Designing a minibinder against Thermobifida fusca lumazine synthase

How can a small protein grip a surface that mixes exposed backbone, nonpolar side chains and charge? This site on 6,7-dimethyl-8-ribityllumazine synthase from Thermobifida fusca places a strand edge beside a glutamate-rich helix, and any polar group buried there needs a partner to replace water.

Target sequence: MSGAGRPEYTVDAQGLTLGVVATRWNAEVVEPMLERALAAAEQCKVAETTVVRVAGAVEIPVVAQELARTHDAVVALGAVIRGDTPHFDYVCQSFTHGLTEVALRTEVPVGNGVLTCDTLEQARDRAGLPDSKEDKGWEAAVAALDTALVLRKLRDARGQRDGRPRPTTT

Starting binder, 71 residues: GLHITYMFGGKKQTIIENVPISDELNAELQRKVNELAERLNIEIDPKDPEGRVKAYRAVKKLIEEFLEAHQ

Computed backbone of the complex, before any changes:
């Protein structure tokens, strides 16, 4: 069962499509997060999902960019564990910068479900397993879908102004 | 590489991964997934809030077993 006391926030995303890029590394954590993201997509009534697997977090941004061309929202799932490697800071900076750039370049929201933790146990606690305290896969998927809906409202509002004289400020 | 698509509850799901299988083997796998999806749409209650996850798990298990058998 999911962690007690966490609300399972949903939005009505009927008709929207969701792209998912998930790492193969740390499958013990990423597979549960992927299942939680798919459960969130179902509860939000998402029409289509595409799941693409990549090796690690550094490979995520370019695939997320491609998915953004054909989906209304994208979510990235992965886990980067500090461990004994000096690469931790580099990897975290690389994918975080990449995801931000993808979202701005494509104007498609990208939910960040890539855990960055000191230990695998900390990551498990956020992966939406029955004993987890947090449900990052669900939260990141819903955040991406919610943002897609907000963007749709903003874009609809801009389109409605096309039939009226525009004010000079915005 | 792996490129599998199936319908469950009227909703499309696609799985893509770069694994070492031929286009011919992927097509064979796709046929097996289609047969499984037909059964899943009958066996799983369309109102089950976990239905999409259950279908995904079943398809993933089939994919894993197929890939192992054809290494």
């Amino acid at each position: 069962m999911s962690g007690a006391g966490r609300p399972e926030y949903t939005v009505d995303a009927q008709g929207l499509t969701l792209g998912v890029v998930a790492t193969r590394w740390n499958a013990e954590v990423v597979e549960p997060m992927l299942e939680r993201a798919l459960a969130a997509a179902e509860q939000c009534k998402v029409a289509e999902t595409t799941v693409v697997r990549v090796a690690g977090a550094v490979e995520i941004p370019v695939v997320a960019q491609e998915l953004a061309r054909t989906h209304d929202a994208v979510v990235a799932l992965g886990a980067v564990i500090r461990g004994d490697t000096p690469h931790f800071d580099y990897v975290c900076q690389s994918f975080t910068h990449g995801l931000t750039e993808v979202a701005l370049r494509t104007e498609v929201p990208v939910g960040n479900g890539v855990l960055t933790c000191d230990t695998l146990e900390q990551a498990r606690d956020r992966a939406g397993l029955p004993d987890s305290k947090e449900d990052k896969g669900w939260e990141a998927a819903v955040a991406a879908l919610d943002t897609a809906l907000v963007l749709r409202k903003l874009r609809d509002a801009r389109g409605q102004r096309d039939g009226r004289p525009r004010p000079t400020t915005t | 590489g792996l490129h599998i698509t199936y319908m469950f509850g009227g909703k499309k799901q696609t799985i893509i991964e770069n694994v070492p299988i031929s286009d011919e083997l992927n097509a064979e796998l796709q046929r097996k997934v289609n047969e499984l999806a037909e059964r899943l749409n009958i066996e799983i209650d369309p109102k089950d809030p976990e239905g999409r996850v259950k279908a995904y798990r079943a398809v993933k298990k089939l994919i894993e077993e197929f890939l192992e058998a054809h290494q």

Every structure and outcome here comes from calculation, with no experimental measurement behind it.

Initially, K12, T14 and I16 in the binder's second strand form backbone hydrogen bonds with target A47, T49, V51 and R53. The binder's second helix lays R52, V53, Y56, R57 and K60 against the target helix. Each candidate mutates the best design so far and is compared with it.

What does K12H/P49H/V53R do? Binder K12 pairs with the target strand, loop residue P49 grazes target E42 and Q43, and V53 rests against target E35, L38 and A39.

Prediction: The candidate ranks far lower and is dropped. The new arginine forms a salt bridge with target E35 but approaches positive target R36. Binder H49 hydrogen-bonds to target Q43, while H12 loses the backbone bond to target A47. Repulsion and poorer strand pairing may both contribute.

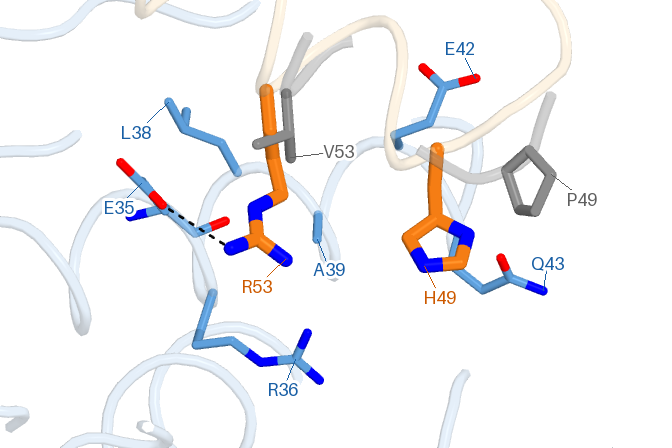
V53R and P49H near target E35, R36, E42 and Q43, with old side chains gray, new ones orange and target residues blue. The close-ups each come from a single predicted structure, whose polar contacts are dashed; the discussion ignores those that don't recur across predictions.

How does R52L fare? In the binder helix, R52 touches target A41, forms a salt bridge with target E42 and bonds to the backbone of target V46.

Prediction: The calculation favors it, and R52L is carried forward. Leucine lies against target L38 and E42, with a backbone hydrogen bond to the latter. A compact nonpolar side chain may suit this patch better than a long charged one.

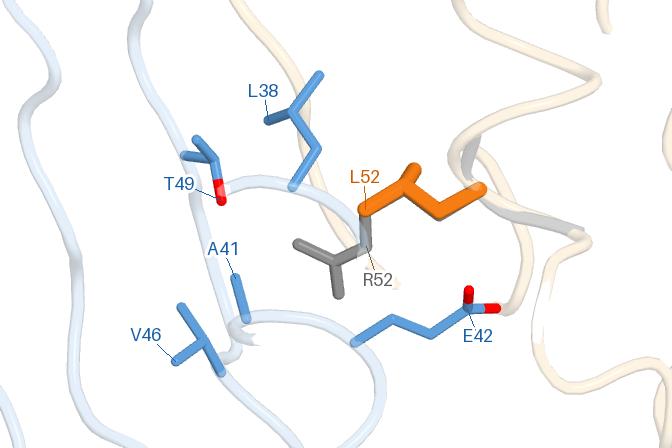
R52L among target L38, A41, E42 and V46.

What follows from K11R/K12R/Q13L? Along the binder strand, K11 contacts target E42 and K45, K12 lies against target E48, and Q13 skims target T49.

Prediction: Predicted affinity is lower, so none is kept. Binder R11 pairs with target E42 and L13 meets target T49, but binder L52 loses target L38 and P49 loses its bond to target Q43. These losses may outweigh the gains.

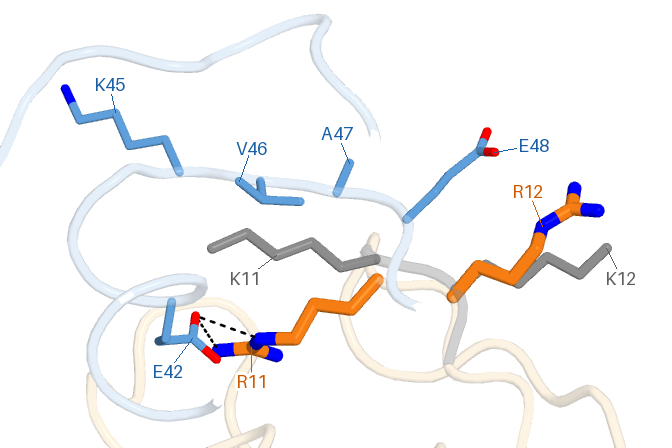
K11R and K12R near target E42, K45 and E48.

Does K12R/D45A matter? Binder K12 bonds through its backbone to target A47 and T49, while loop residue D45 has no stable target contact.

Prediction: The pair is predicted to be neutral and is left behind. Arginine preserves the same bonds, as expected of interactions made by the main chain.

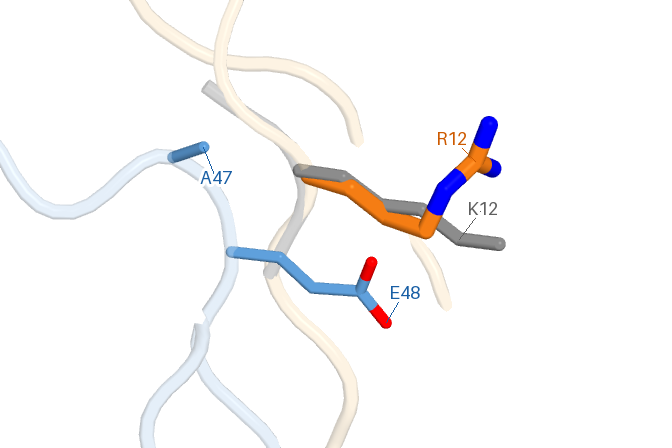
K12R beside target A47 and E48.

What about K12R/E17Q? These binder strand positions touch target E48 and R53, respectively.

Prediction: The rank is about the same, and neither is adopted. Both contacts persist, suggesting that resting against target R53 does not require a negative charge.

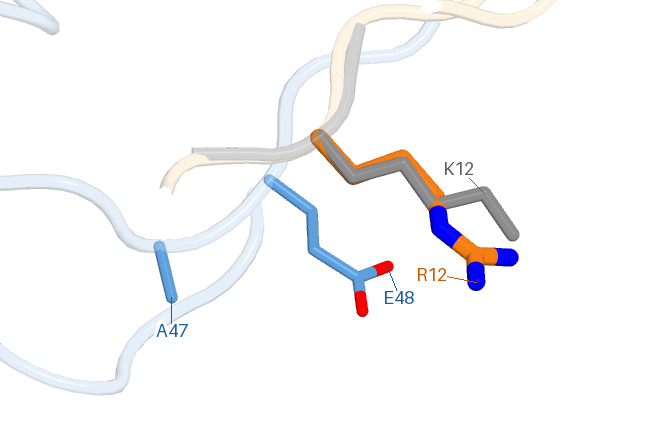
K12R with target A47 and E48.

How does E17D/G51H compare? Binder E17 leans on target R53, and G51, in the second helix, only brushes target E42.

Prediction: Predicted affinity is essentially unchanged, so the design stays put. Binder D17 gains a salt bridge to target R24 and H51 bonds to target E42. Lost contacts with target L38, Q43 and K45 may offset this.

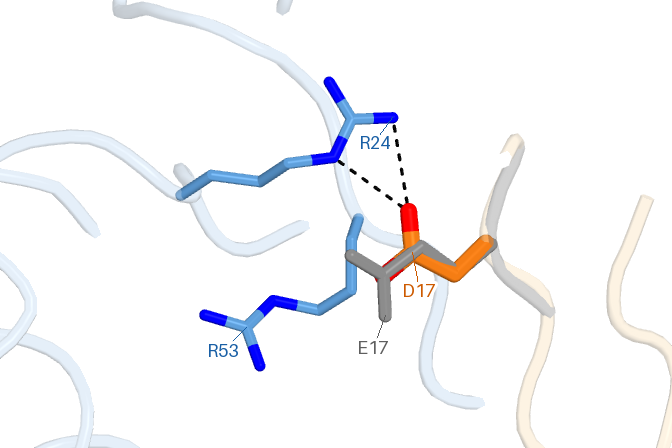
E17D near target R24 and R53.

What happens with L52D/V53F/R57H? In the binder helix, L52 and V53 together cover target E35, L38, A39 and E42, while R57 forms a salt bridge with target E35.

Prediction: The combination is strongly disfavored by the calculation and discarded. No reliable bound arrangement emerges. Placing an acid near target E42, adding bulk and removing a salt bridge are all plausible causes.

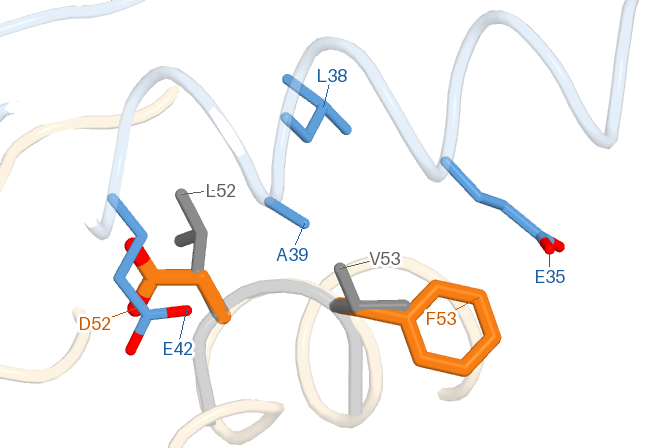
L52D and V53F with target E35, L38, A39 and E42.

Where does K12I/L52W/K60Y land? Binder K12 touches target E48, L52 meets target L38 and E42, and K60 pairs with oppositely charged target E31.

Prediction: It ranks far lower and is set aside. Binder I12 keeps the strand pairing, W52 spreads across target A41, E42, V46 and T49, and Y60 trades the salt bridge for a hydrogen bond to target R53. Tryptophan's bulk or the lost charge pair could be responsible.

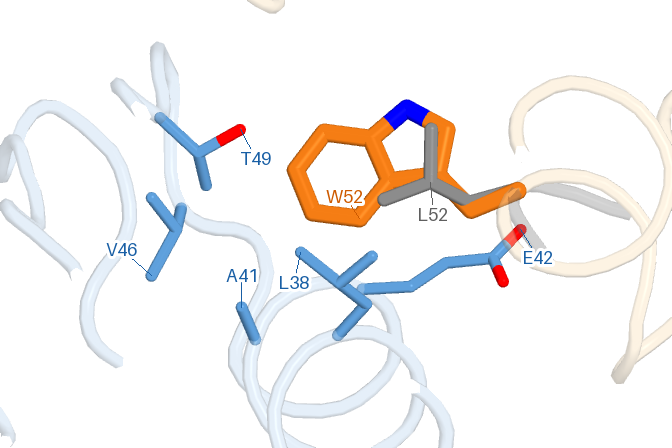
L52W among target A41, E42, V46 and T49.

What does F8H/V53E bring? Binder F8, in the first strand, grazes target E42, and V53 sits against target E35, L38 and A39.

Prediction: The pair is predicted to be highly deleterious and is dropped. The binder cannot be placed with confidence. Glutamate may be repelled by the acidic target helix, though F8H could also disturb the binder's fold.

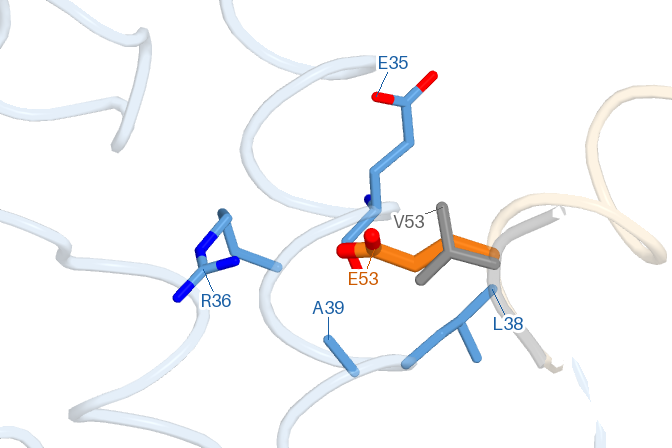
V53E with target E35, R36, L38 and A39.

How does E17D/K32L fare? Binder E17 touches target R53, while K32, in the first helix, makes no lasting target contact.

Prediction: Predicted affinity is slightly higher, and both mutations are kept. Binder D17 again forms a salt bridge with target R24, and L32 stays off the interface. The shorter acid may position its charge better, but its effect is not isolated.

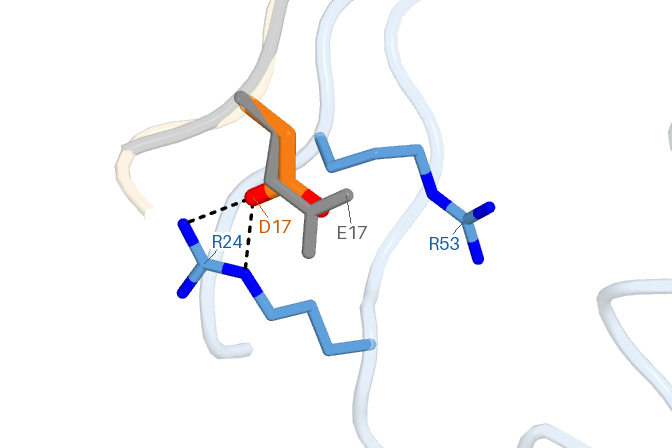
E17D alongside target R24 and R53.

What comes of K12R/Q13L/E50N? Binder K12 lies against target E48, Q13 now hydrogen-bonds to target T49, and loop residue E50 skims target E42.

Prediction: The calculation slightly favors this set, and all three go forward. Binder R12 adds a salt bridge to target E48, L13 rests on target T49, and N50 remains peripheral. The new charge pair, nonpolar contact or removal of an acid near target E42 could each help.

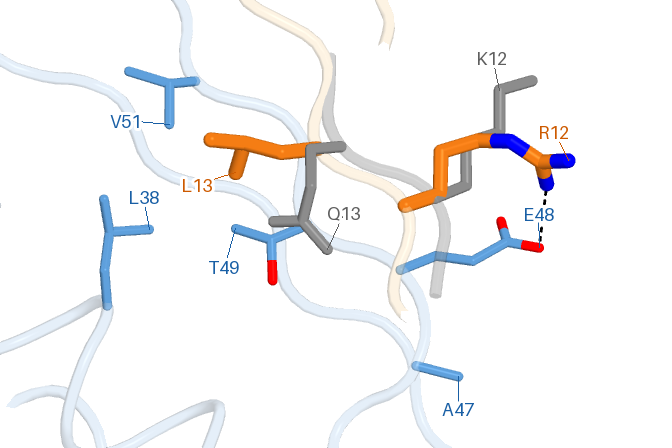
K12R and Q13L near target L38, E48 and T49.

Does I15V change anything? This binder strand residue makes only glancing contact with target V51.

Prediction: It is predicted to be harmful, so isoleucine stays. Valine actually settles against target V51, while contacts elsewhere are both gained and lost. The contacts offer no clear explanation.

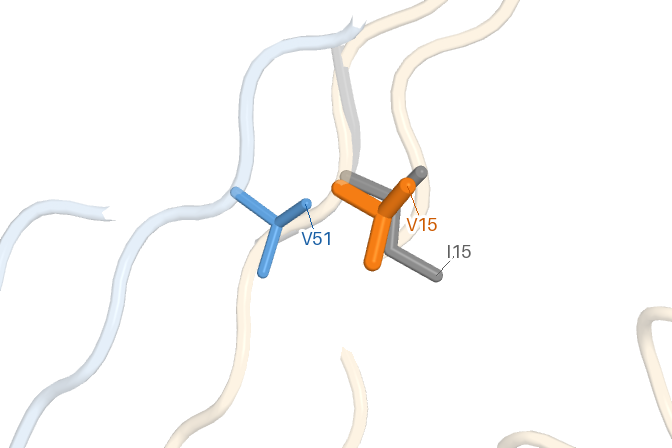
I15V beside target V51.

What about T5S/I16E/L32E? Binder I16 forms backbone bonds with target V51 and R53 and touches target V52. Binder T5, in the first strand, and L32 lie off the interface.

Prediction: The set is predicted to be harmless but is not adopted. Glutamate keeps isoleucine's contacts, suggesting that position 16 works mainly through its backbone.

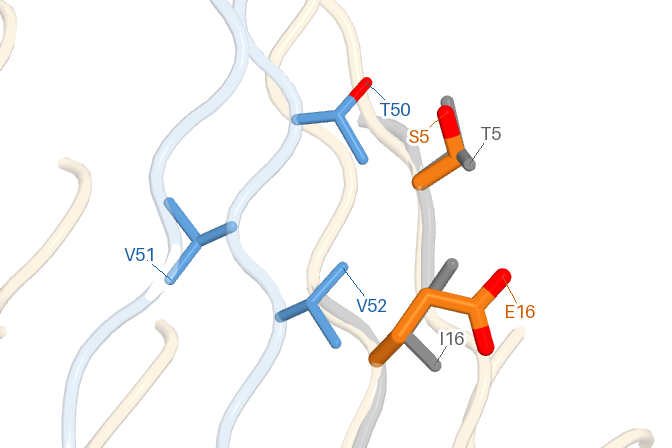
I16E and T5S with target T50, V51 and V52.

How does L52I compare? Binder L52 currently touches target E42 and makes a backbone hydrogen bond with it.

Prediction: It ranks about level, and leucine remains. Isoleucine keeps the packing without that bond, while binder K11 gains a salt bridge to target E42. Similar size and nonpolar character may be enough.

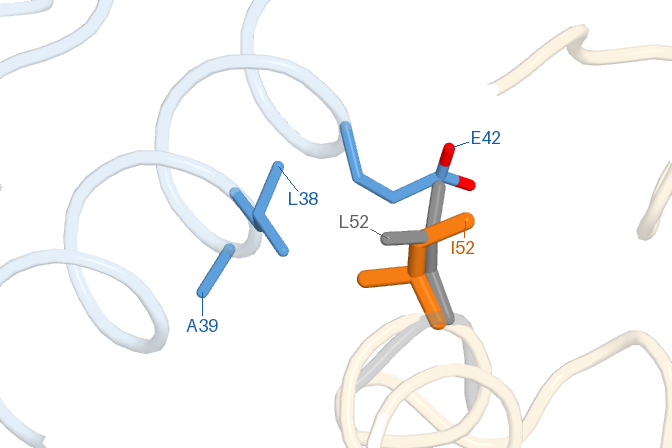
L52I near target L38, A39 and E42.

What follows from I15V/I16K? Binder I15 brushes target V51, and I16 pairs with the target strand beside target V52.

Prediction: Predicted affinity hardly moves, and neither is retained. Binder K16 preserves the pairing, and V15 only grazes target V51. Since I15V alone ranks lower, lysine may compensate, though how is unclear.

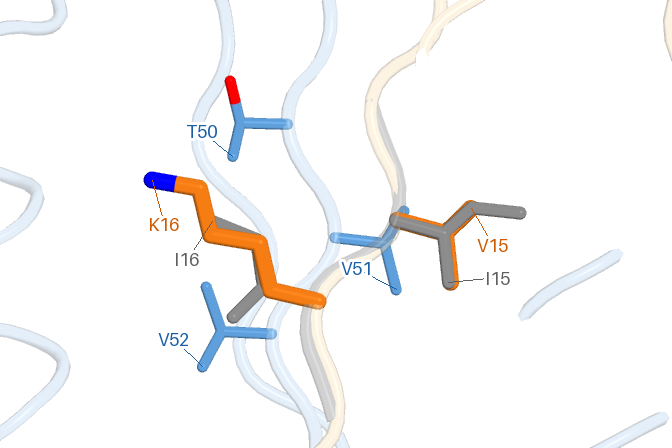
I15V and I16K beside target T50, V51 and V52.

Where does L13I land? Binder L13 rests on target T49.

Prediction: The mutation is predicted to be neutral and is not kept. Isoleucine scarcely reaches target T49, and binder Y56 loses a hydrogen bond to target E31, suggesting that neither contact is decisive.

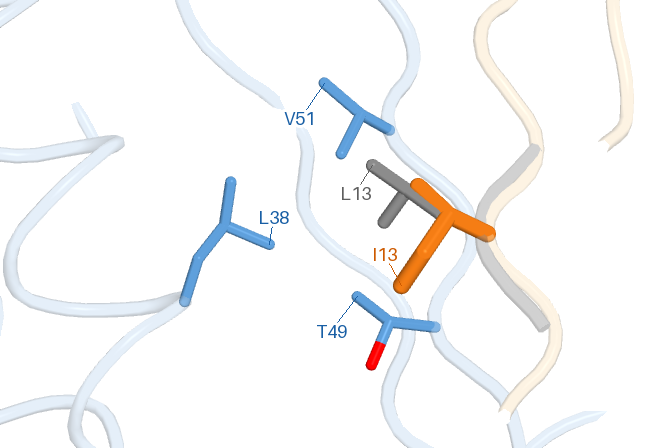
L13I near target L38, T49 and V51.

What does R12K/L13I/L32K do? Binder R12 has a salt bridge to target E48, L13 touches target T49, and L32 has no regular target partner.

Prediction: The candidate ranks about the same, leaving the design unchanged. The salt bridge disappears and I13 makes little contact, but backbone pairing survives, which may explain the tolerance.

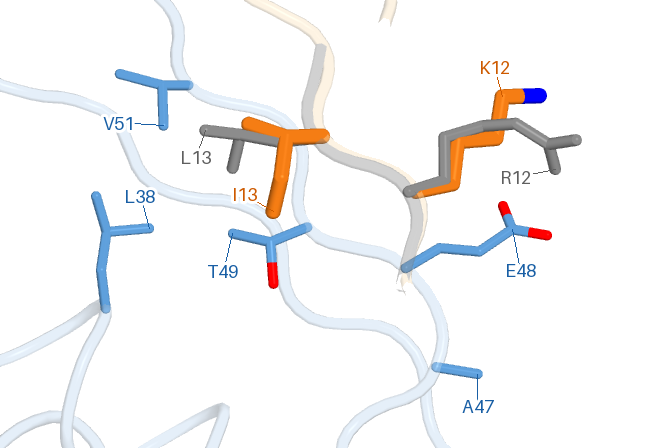
R12K and L13I near target A47, E48 and T49.

The best design overall carries K12R/Q13L/E17D/K32L/E50N/R52L. It ranks far higher than the start, and its interface is predicted with confidence.

Final sequence: GLHITYMFGGKRLTIIDNVPISDELNAELQRLVNELAERLNIEIDPKDPNGLVKAYRAVKKLIEEFLEAHQ

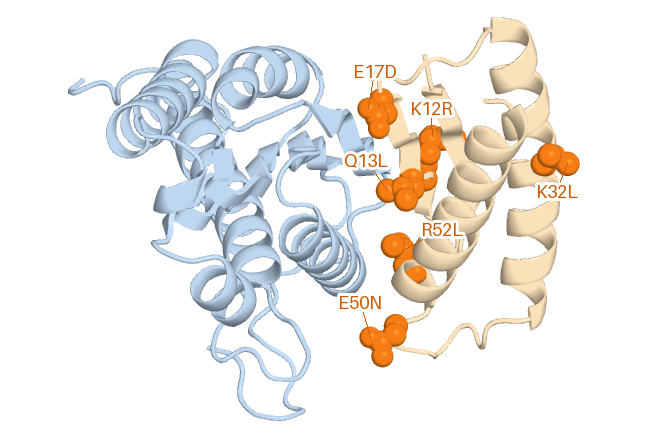
The final complex, with the target pale blue, the binder pale orange and side chains that differ from the start as orange spheres.

The predictions favor a binder that pairs with the target strand through the backbone of positions 12, 14 and 16. Side chains there have some freedom: lysine or arginine suits 12, and 16 appears to accept either charge. Isoleucine is the safer choice at binder position 15, and aspartate at 17 reaches target R24, with at most a modest apparent benefit.

Against the target helix, the predictions favor a medium-sized nonpolar residue, leucine or isoleucine, at binder position 52. The favored designs also keep small V53, aromatic Y56 against target L38, and positive R57 and K60 opposite target E35 and E31. Acidic or bulky residues at binder positions 52 and 53, and loss of those positive charges, are best avoided, although most of that evidence comes from combined mutations.